# Fitting an antibody to a helical surface

How can one binder cover a surface that is partly oily and partly charged? At this site on a bacterial four helix bundle protein, hydrophobic side chains lie beside arginines and polar loops. Burying the former is generally favorable, while burying the latter costs hydration that new interactions must repay.

Target sequence: MLKSGTAIGALIREAQQAESRADFIHKLSIALKEANETEYWIDLLYQSQLIEKKGYESIKPDIVELLKLLTSIIKSTKNRRDNG

Starting antibody Fv: VH: EVQLQQSGPELVQPGASVKISCKTSGYNFLSNKVHWVKQSHGKSLEWIGGIIPGLGLVSYKQSFKDKATLTVDKSSSTAYMELNSLTSEDSAVYYCATRFGDYWGQGTLVTVSA VL: DILLTQSPAILSVSPGERVSFSCRASQSVSDDLHWFQQRINGSPRLLIEYATKLASGIPSRFSGSGSGTDFTLTINSVESEDIADYYCQQGAYYPFTFGSGTKLEIK

A model of the two together, with the target as the first chain:
């Protein structure tokens, strides 16, 4: 879980060095996939009582915010050609 | 209504620095890239770089990497570009723009005089 | 860096004429080519995005065509308000680049 968080950060920083718009979208999409998997594991660990409520409430809002932000950035970067 | 309001014209001496502001409203500031573009008098447009405010993620054209610094203030939805070590070659109009040019600021004239 | 070559540098036409602007890229940019208008003392204004899509609020007399390396902006019937500089810009590869521009003059 901690390693997934640093992997997300590394993928996002790797996007700074993207050579193309397509490469940038690709790198952020991988980061989004990792963020979705991290949310799944956080939920599972909490439901399985392997992490306490305090820890869950500290982490969950941050990952949800990151998911929303990554989704919005990827959509914006693809431009609004599809929606006119 | 999307608006990008830039700071006013600057008259500066060689070797000085200048910080141009671009206050935004009417759109999702955090998730939309802010681009900066240089236009020297009578010349074409040149992309300087861009910043994604929500991630603080910056990219620069290589020739501007040591000249320009892009930052944001998330609380005021304002993007900034600082130009350092100014020379007469830096005299230009500088624009901020959202995404890929959907909306543009009015431009900021920077004049570097001896 | 991808070089965008616009030709001619100046187009001089009469009102009502059809005019075309050329933009050629030094390598394929697929459809990631956009057209901007800049009137005197004005900011750039997006006309066409992704080679062919008319931007919001742009009159239908403007159209774009092309893909890969060769692109054209067309004004079907030029009006006096169309006096401006016109730039192409590619967004496929970093750094983003602009063409040198074509000035449209009305006789």
């Amino acid at each position: 879980m901690l390693k997934s968080g640093t992997a997300i950060g590394a993928l996002i920083r790797e996007a700074q060095q993207a050579e193309s718009r397509a490469d940038f979208i690709h790198k952020l999409s991988i980061a989004l996939k990792e963020a979705n998997e991290t949310e799944y594991w956080i939920d599972l660990l909490y439901q399985s009582q392997l992490i306490e409520k305090k820890g869950y409430e500290s982490i969950k809002p941050d990952i949800v915010e990151l998911l929303k932000l990554l989704t919005s950035i990827i959509k914006s970067t693809k431009n609004r050609r599809d929606n006119g | 209504e999307v608006q990008l309001q830039q700071s006013g014209p600057e008259l500066v001496q060689p070797g000085a620095s200048v910080k141009i502001s671009c206050k935004t409203s009417g759109y999702n500031f955090l998730s939309n890239k802010v681009h900066w573009v240089k236009q020297s008098h009578g010349k074409s447009l040149e992309w300087i770089g861009g910043i994604i405010p929500g991630l603080g993620l910056v990219s620069y054209k290589q020739s501007f990497k040591d000249k320009a610094t892009l930052t944001v203030d998330k609380s005021s939805s304002t993007a900034y570009m600082e130009l350092n070590s100014l020379t007469s070659e830096d005299s230009a109009v500088y624009y901020c723009a959202t995404r890929f040019g959907d909306y543009w600021g009015q431009g900021t004239l920077v004049t570097v005089s001896a | 860096d991808i070089l965008l070559t616009q030709s001619p540098a100046i187009l001089s036409v009469s009102p009502g004429e059809r005019v075309s602007f050329s933009c050629r890229a030094s390598q394929s940019v697929s459809d990631d080519l956009h057209w901007f208008q800049q009137r005197i003392n004005g900011s750039p204004r997006l006309l066409i995005e992704y080679a062919t899509k008319l931007a919001s609020g742009i009159p239908s007399r403007f159209s774009g065509s092309g893909s890969g390396t060769d692109f054209t902006l067309t004004i079907n019937s030029v009006e006096s308000e169309d006096i401006a500089d016109y730039y192409c810009q590619q967004g496929a590869y970093y750094p983003f680049t602009f063409g040198s521009g074509t000035k449209l003059e009305i006789k």

All structures and binding effects here are inferred by computation, not observed. H: and L: mark the antibody's heavy and light chains, each numbered sequentially, and unprefixed residues belong to the target. Each trial edits the working design, the best so far, and is compared with it.

## Trial 1

The edits are L:Tyr50 to Asp and L:Tyr94 to Arg. L:Tyr50 hydrogen-bonds to Arg21, while L:Tyr94 lies against Ala18, Glu19 and Ser20.

The pair is predicted to destabilize the complex and is dropped. L:Asp50 forms a salt bridge with Arg80, and L:Arg94 reaches the backbone of Gln16 and Ala18. These gains may not repay the lost packing and the lost bonds from L:Tyr50 and L:Gly91 to Arg21.

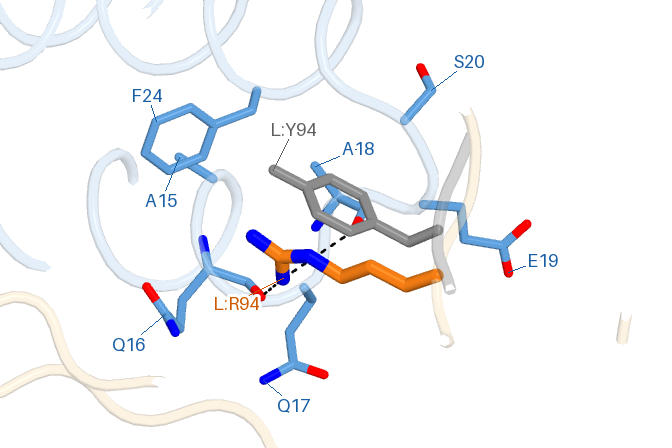
L:Tyr94 to Arg near Gln16, Ala18 and Glu19, with the old side chain gray, the new one orange and target residues blue. These views use one predicted model apiece and draw its polar contacts as dashes; some don't hold up in repeat predictions, and the text doesn't count them.

## Trial 2

L:Tyr94 to Arg now accompanies H:Ser31 to Asn. The serine hydrogen-bonds to Ser72 and rests against it and Ile73.

Destabilization is predicted, so neither edit stays. The antibody shifts, H:Asn31 keeps Ser72 but leaves Ile73, and H:Asn32 loses its bond to Ser76. L:Arg94 again trades packing for backbone bonds, possibly a poor exchange, though it is never tested alone.

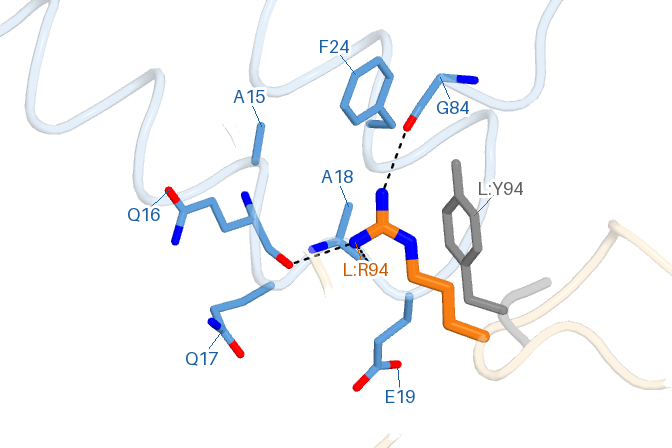
L:Tyr94 to Arg near Gln16, Ala18, Glu19 and Gly84.

## Trial 3

This trial combines H:Leu57 to Ile with L:Asp32 to Gly. The leucine contacts Ile12, Gln16 and Phe24, and the aspartate forms a salt bridge with Arg21.

The edits are predicted to destabilize the complex greatly and are discarded. No reliable binding arrangement emerges, so there are no new contacts to interpret. Deleting the carboxylate is a plausible cause, but the altered branching at H:57 could also contribute.

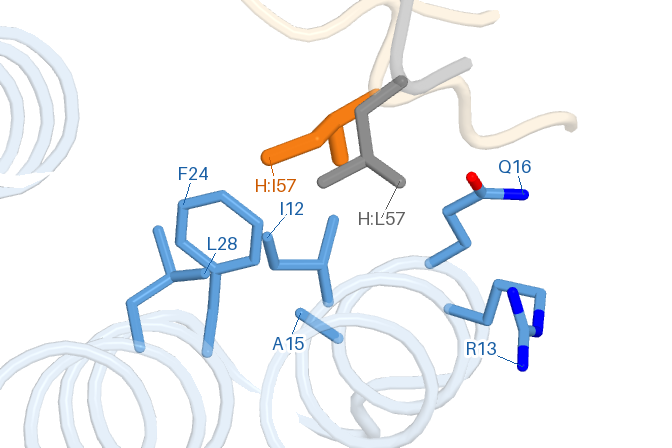
H:Leu57 to Ile near Ile12, Gln16 and Phe24.

## Trial 4

The single edit is H:Lys33 to Trp. The lysine has no consistent contact with the target.

Tryptophan is predicted to stabilize the complex and joins the working design. It packs against Phe24 and hydrogen-bonds to Thr77, while the bond to Ser76 passes from H:Asn32 to the H:Ser31 backbone. Indole probably suits this border between oily and polar surface because it offers both a broad ring and an NH donor.

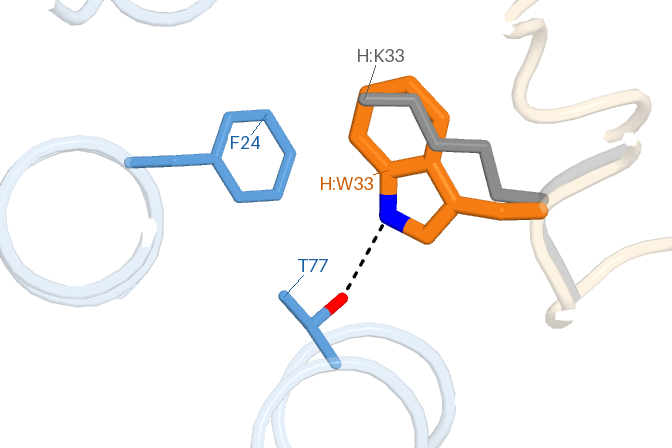
H:Lys33 to Trp beside Phe24 and Thr77.

## Trial 5

L:Asp32 to Lys reverses the charge of the residue paired with Arg21.

A large predicted destabilization rules it out. The lysine only grazes Arg21. Since this edit stands alone, it is good evidence that the position favors an acid opposite the arginine.

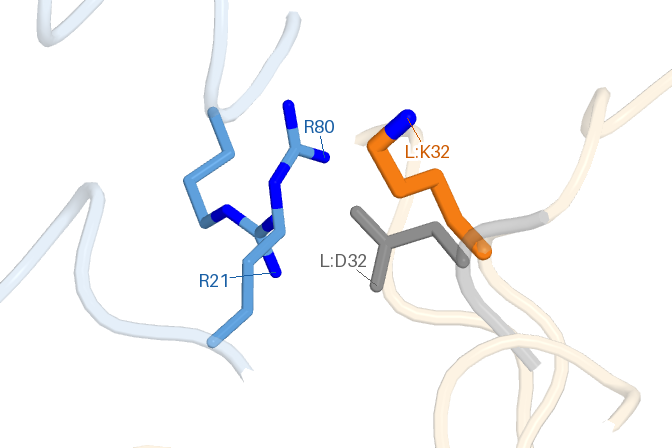
L:Asp32 to Lys near Arg21 and Arg80.

## Trial 6

The edits are H:Trp33 to Phe and H:Phe100 to His. The tryptophan contacts Phe24 and Thr77, and the phenylalanine now lies against Arg21 and Asn79.

Together they are predicted to destabilize the complex severely and are set aside. H:Phe33 keeps Phe24 but has no donor for Thr77, H:His100 scarcely reaches Arg21, and H:Leu55 leaves Ile12. Any of these losses could matter.

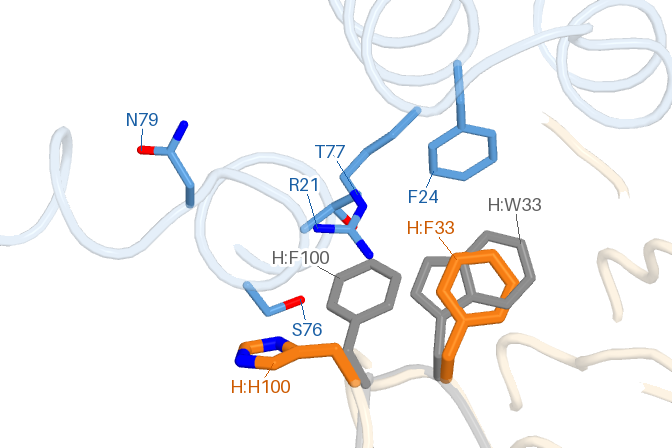
H:Trp33 to Phe and H:Phe100 to His near Arg21, Phe24, Thr77 and Asn79.

## Trial 7

H:Ile52 to Tyr is paired with L:Tyr50 to Phe. The isoleucine sits against Phe24 and Ile73. The tyrosine contacts Asn79 and hydrogen-bonds to Arg21 and the Lys78 backbone.

The prediction is a much less stable complex, and the working design stands. L:Phe50 retains only Asn79. H:Tyr52 bonds to Ser72 and the Ile73 backbone but leaves Phe24, and H:Ser31 loses its contacts with Ser72 and Ile73. The larger ring may be crowding that helix.

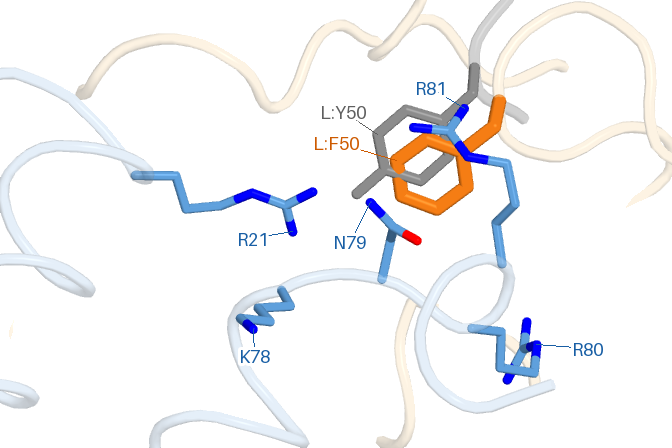
L:Tyr50 to Phe near Arg21, Lys78 and Asn79.

## Trial 8

H:Asp102 to Phe replaces a residue that forms a salt bridge with Arg81.

Predicted stability is essentially unchanged, and the edit is not adopted. The ring only brushes Asn79. The lost bridge apparently contributes little, perhaps because water competes for both charges.

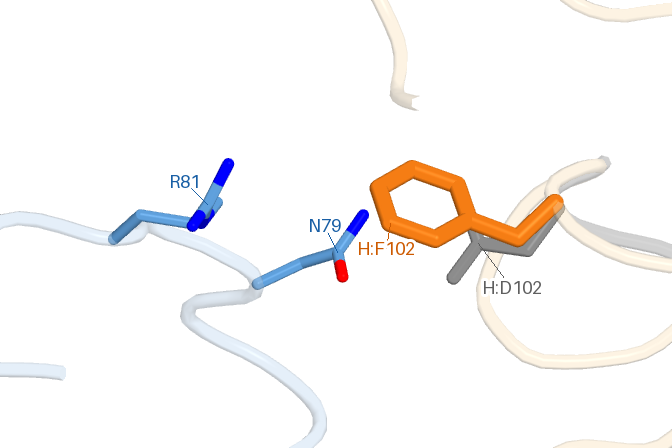
H:Asp102 to Phe near Asn79 and Arg81.

## Trial 9

Here H:Leu57 to Trp accompanies H:Asp102 to Gln. The leucine touches Ile12, Gln16 and Phe24, and the aspartate pairs with Arg81.

This combination is predicted to destabilize the complex and is left behind. H:Trp57 keeps leucine's partners and adds Ala15, while H:Gln102 makes no lasting contact. Trial 8 points suspicion toward the tryptophan, although its contacts do not explain the loss.

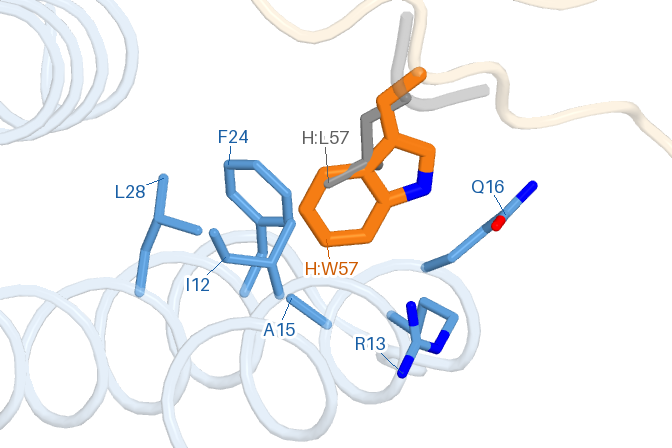
H:Leu57 to Trp near Ile12, Ala15, Gln16 and Phe24.

## Trial 10

The edits are H:Trp33 to Gln, at the contact with Phe24 and Thr77, and L:Asp32 to Gln, at the salt bridge with Arg21.

They are predicted to destabilize the complex sharply, and neither is kept. H:Gln33 has no stable partner. L:Gln32 hydrogen-bonds to Arg21, but L:Gly91 no longer does. A neutral amide probably replaces neither ring nor charge well, though the two costs cannot be separated.

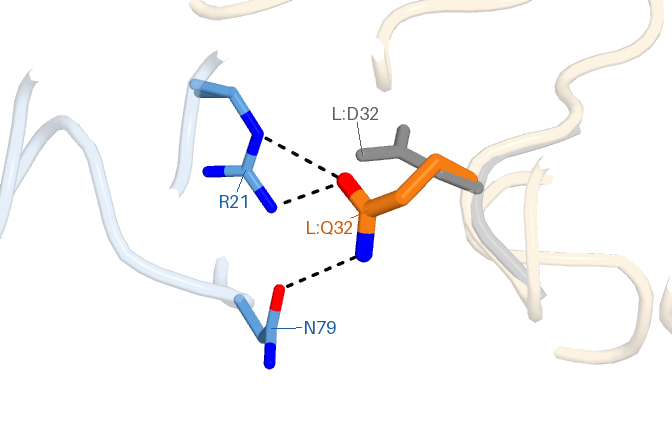
L:Asp32 to Gln near Arg21 and Asn79.

## Trial 11

H:Asn28 to Met comes with H:Leu55 to Ser. The asparagine lies at the fringe of Ser72, while the leucine nestles against Ile12, Leu69 and Ile73.

Strong destabilization is predicted, and the pair is rejected. H:Met28 finds no partner, H:Ser55 hardly reaches Leu69 and Ile73, and H:Ser31 and H:Phe100 also lose contacts. The likelier cause is that a small polar serine leaves the hydrophobic patch uncovered.

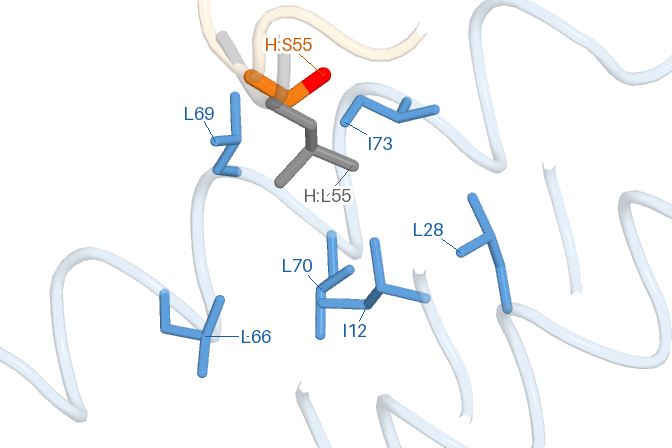
H:Leu55 to Ser near Ile12, Leu69 and Ile73.

## Trial 12

L:Gly91 to Lys adds a side chain where the backbone hydrogen-bonds to Arg21.

The lysine is predicted to destabilize the complex, so glycine stays. The backbone bond survives, and salt bridges to Arg80 and Arg81 appear elsewhere, so the contacts alone do not explain the result. A positive charge near Arg21 may be the cost.

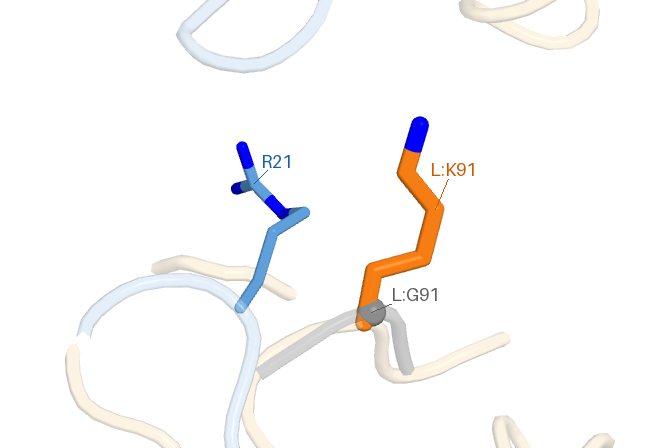
L:Gly91 to Lys beside Arg21.

## Trial 13

This trial joins H:Arg99 to Glu with H:Phe100 to His. The arginine sits near the like charge of Arg81, and the phenylalanine contacts Arg21 and Asn79.

The pair is predicted to stabilize the complex and is carried forward. H:Glu99 forms a salt bridge with Arg21, while H:His100 bonds to the Ser76 backbone and packs against Arg80. H:Asp102 and L:Glu49 now pair with Arg80, and L:Asp31 with Arg81. Turning repulsion into attraction is a likely benefit, but neither edit is isolated, and the same histidine accompanied a large predicted loss in trial 6.

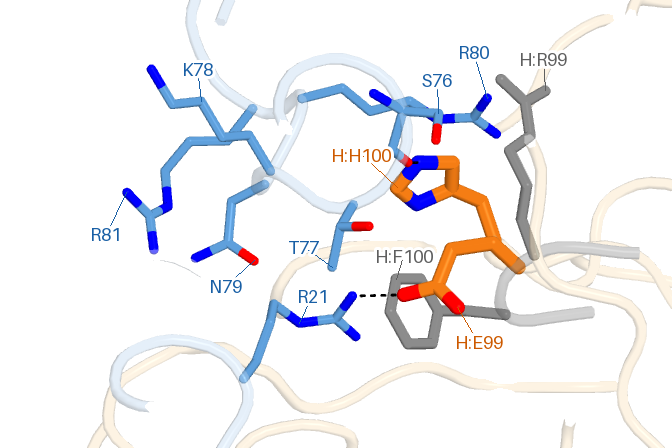
H:Arg99 to Glu and H:Phe100 to His near Arg21, Ser76, Arg80 and Arg81.

## Trial 14

The edits are L:Tyr50 to Ile and L:Lys53 to Asn. The tyrosine now rests against Asn79, Arg80 and Arg81, and the lysine skims both arginines.

Stabilization is predicted, and both enter the working design. L:Ile50 packs against Asn79 and Arg81, L:Asn53 has no regular contact, and L:Asp32 gains a hydrogen bond to Asn79. Removing a positive charge may help, as may a more compact side chain against this loop.

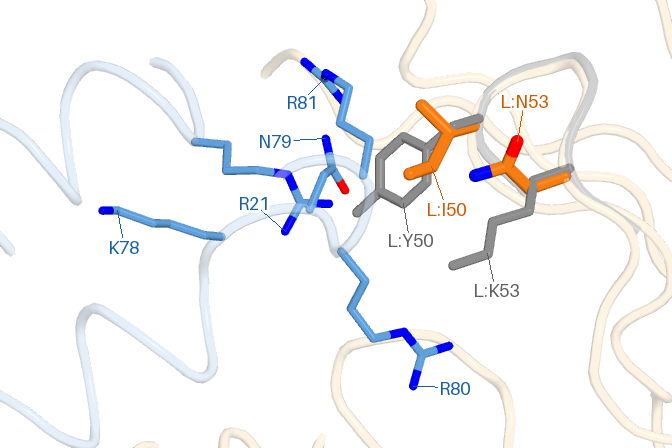
L:Tyr50 to Ile and L:Lys53 to Asn near Asn79, Arg80 and Arg81.

## Trial 15

H:Asp102 to Gly removes the side chain now paired with Arg80.

The edit is predicted to leave stability about the same and is not retained. Glycine makes no steady contact, and H:His100 exchanges its packing on Arg80 for contacts with Asn79. As in trial 8, this aspartate seems dispensable.

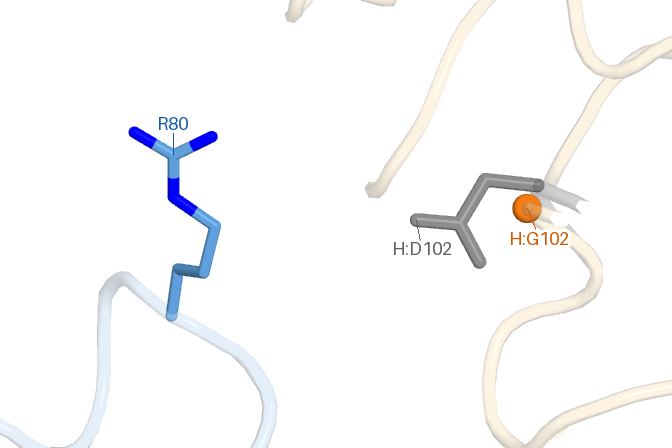
H:Asp102 to Gly near Arg80.

## Trial 16

H:Trp33 to Glu is combined with L:Asp31 to Tyr. The tryptophan contacts Phe24 and Thr77, and the aspartate pairs with Arg81.

The complex is predicted to be far less stable, so both are dropped. H:Glu33 forms a salt bridge with Arg21, but L:Asp32 loses its own, and L:Tyr31 finds no partner. The added acid may merely displace an existing one while giving up the packing on Phe24.

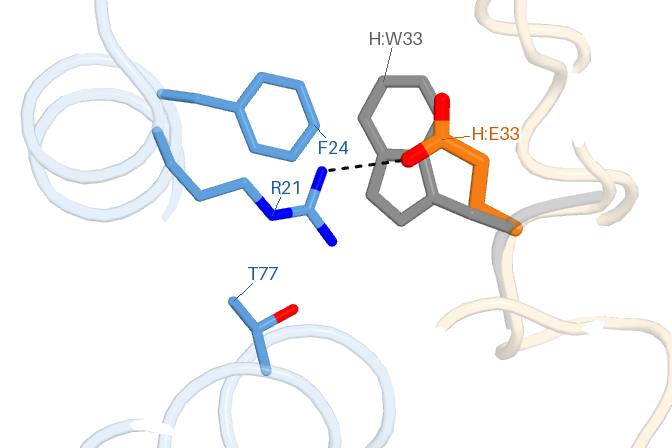
H:Trp33 to Glu near Arg21, Phe24 and Thr77.

## Trial 17

The edits are H:Ile52 to Val and L:Gly91 to Pro. The isoleucine touches Phe24 and Ile73, and the glycine backbone bonds to Arg21.

No appreciable change in stability is predicted, and the working design is unchanged. H:Val52 keeps only Ile73, H:Leu55 gains Leu28, and L:Pro91 preserves the backbone bond. Compact, uncharged replacements seem tolerated here, although opposing effects could cancel.

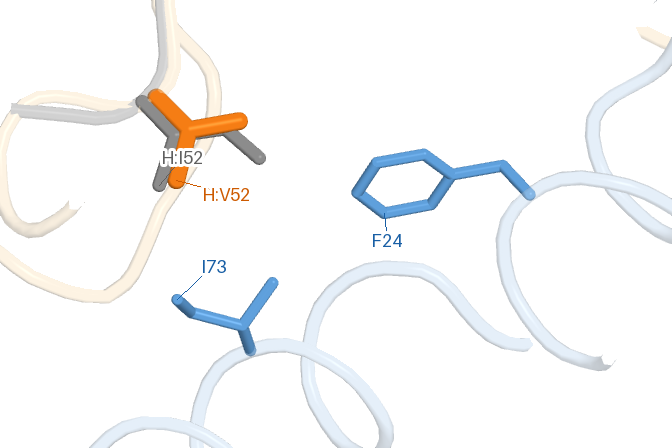
H:Ile52 to Val near Phe24 and Ile73.

## The resulting design

The best design is that of trial 14, carrying H:Lys33 to Trp, H:Arg99 to Glu, H:Phe100 to His, L:Tyr50 to Ile and L:Lys53 to Asn. It is predicted to form a far more stable complex than the start, with a confidently modelled interface.

Final sequence: VH: EVQLQQSGPELVQPGASVKISCKTSGYNFLSNWVHWVKQSHGKSLEWIGGIIPGLGLVSYKQSFKDKATLTVDKSSSTAYMELNSLTSEDSAVYYCATEHGDYWGQGTLVTVSA VL: DILLTQSPAILSVSPGERVSFSCRASQSVSDDLHWFQQRINGSPRLLIEIATNLASGIPSRFSGSGSGTDFTLTINSVESEDIADYYCQQGAYYPFTFGSGTKLEIK

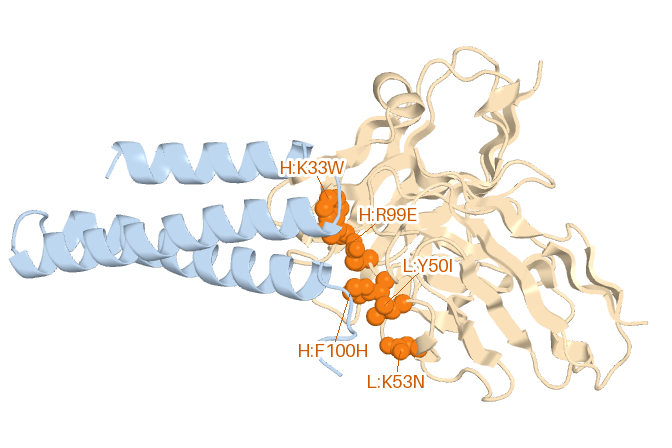
The whole final complex, with the target pale blue, the binder pale orange and side chains that differ from the start as orange spheres.

## What this target wants

On the oily patch of Ile12, Phe24, Leu69 and Ile73, the predictions favor aliphatic side chains at H:52, H:55 and H:57. At its edge they favor tryptophan at H:33, spanning Phe24 and Thr77, and a small serine at H:31 for Ser72 and Ser76.

Around Arg21 they favor acids, most clearly L:Asp32, with H:Glu99 supported as part of a pair with H:His100. Backbone bonds from L:91, L:92 and L:94 hold the stretch from Glu19 to Arg21, where L:Tyr93 and L:Tyr94 add packing. Along Asn79 to Arg81, they favor compact L:Ile50 together with neutral L:Asn53. L:Asp31 and L:Glu49 pair with the arginines there, while the salt bridge from H:102 appears optional.

The predictions argue against positive charge near the target's arginines and, less directly, against bulky rings at H:52 or H:57, a small polar residue at H:55, and giving up H:Trp33 or L:Tyr94.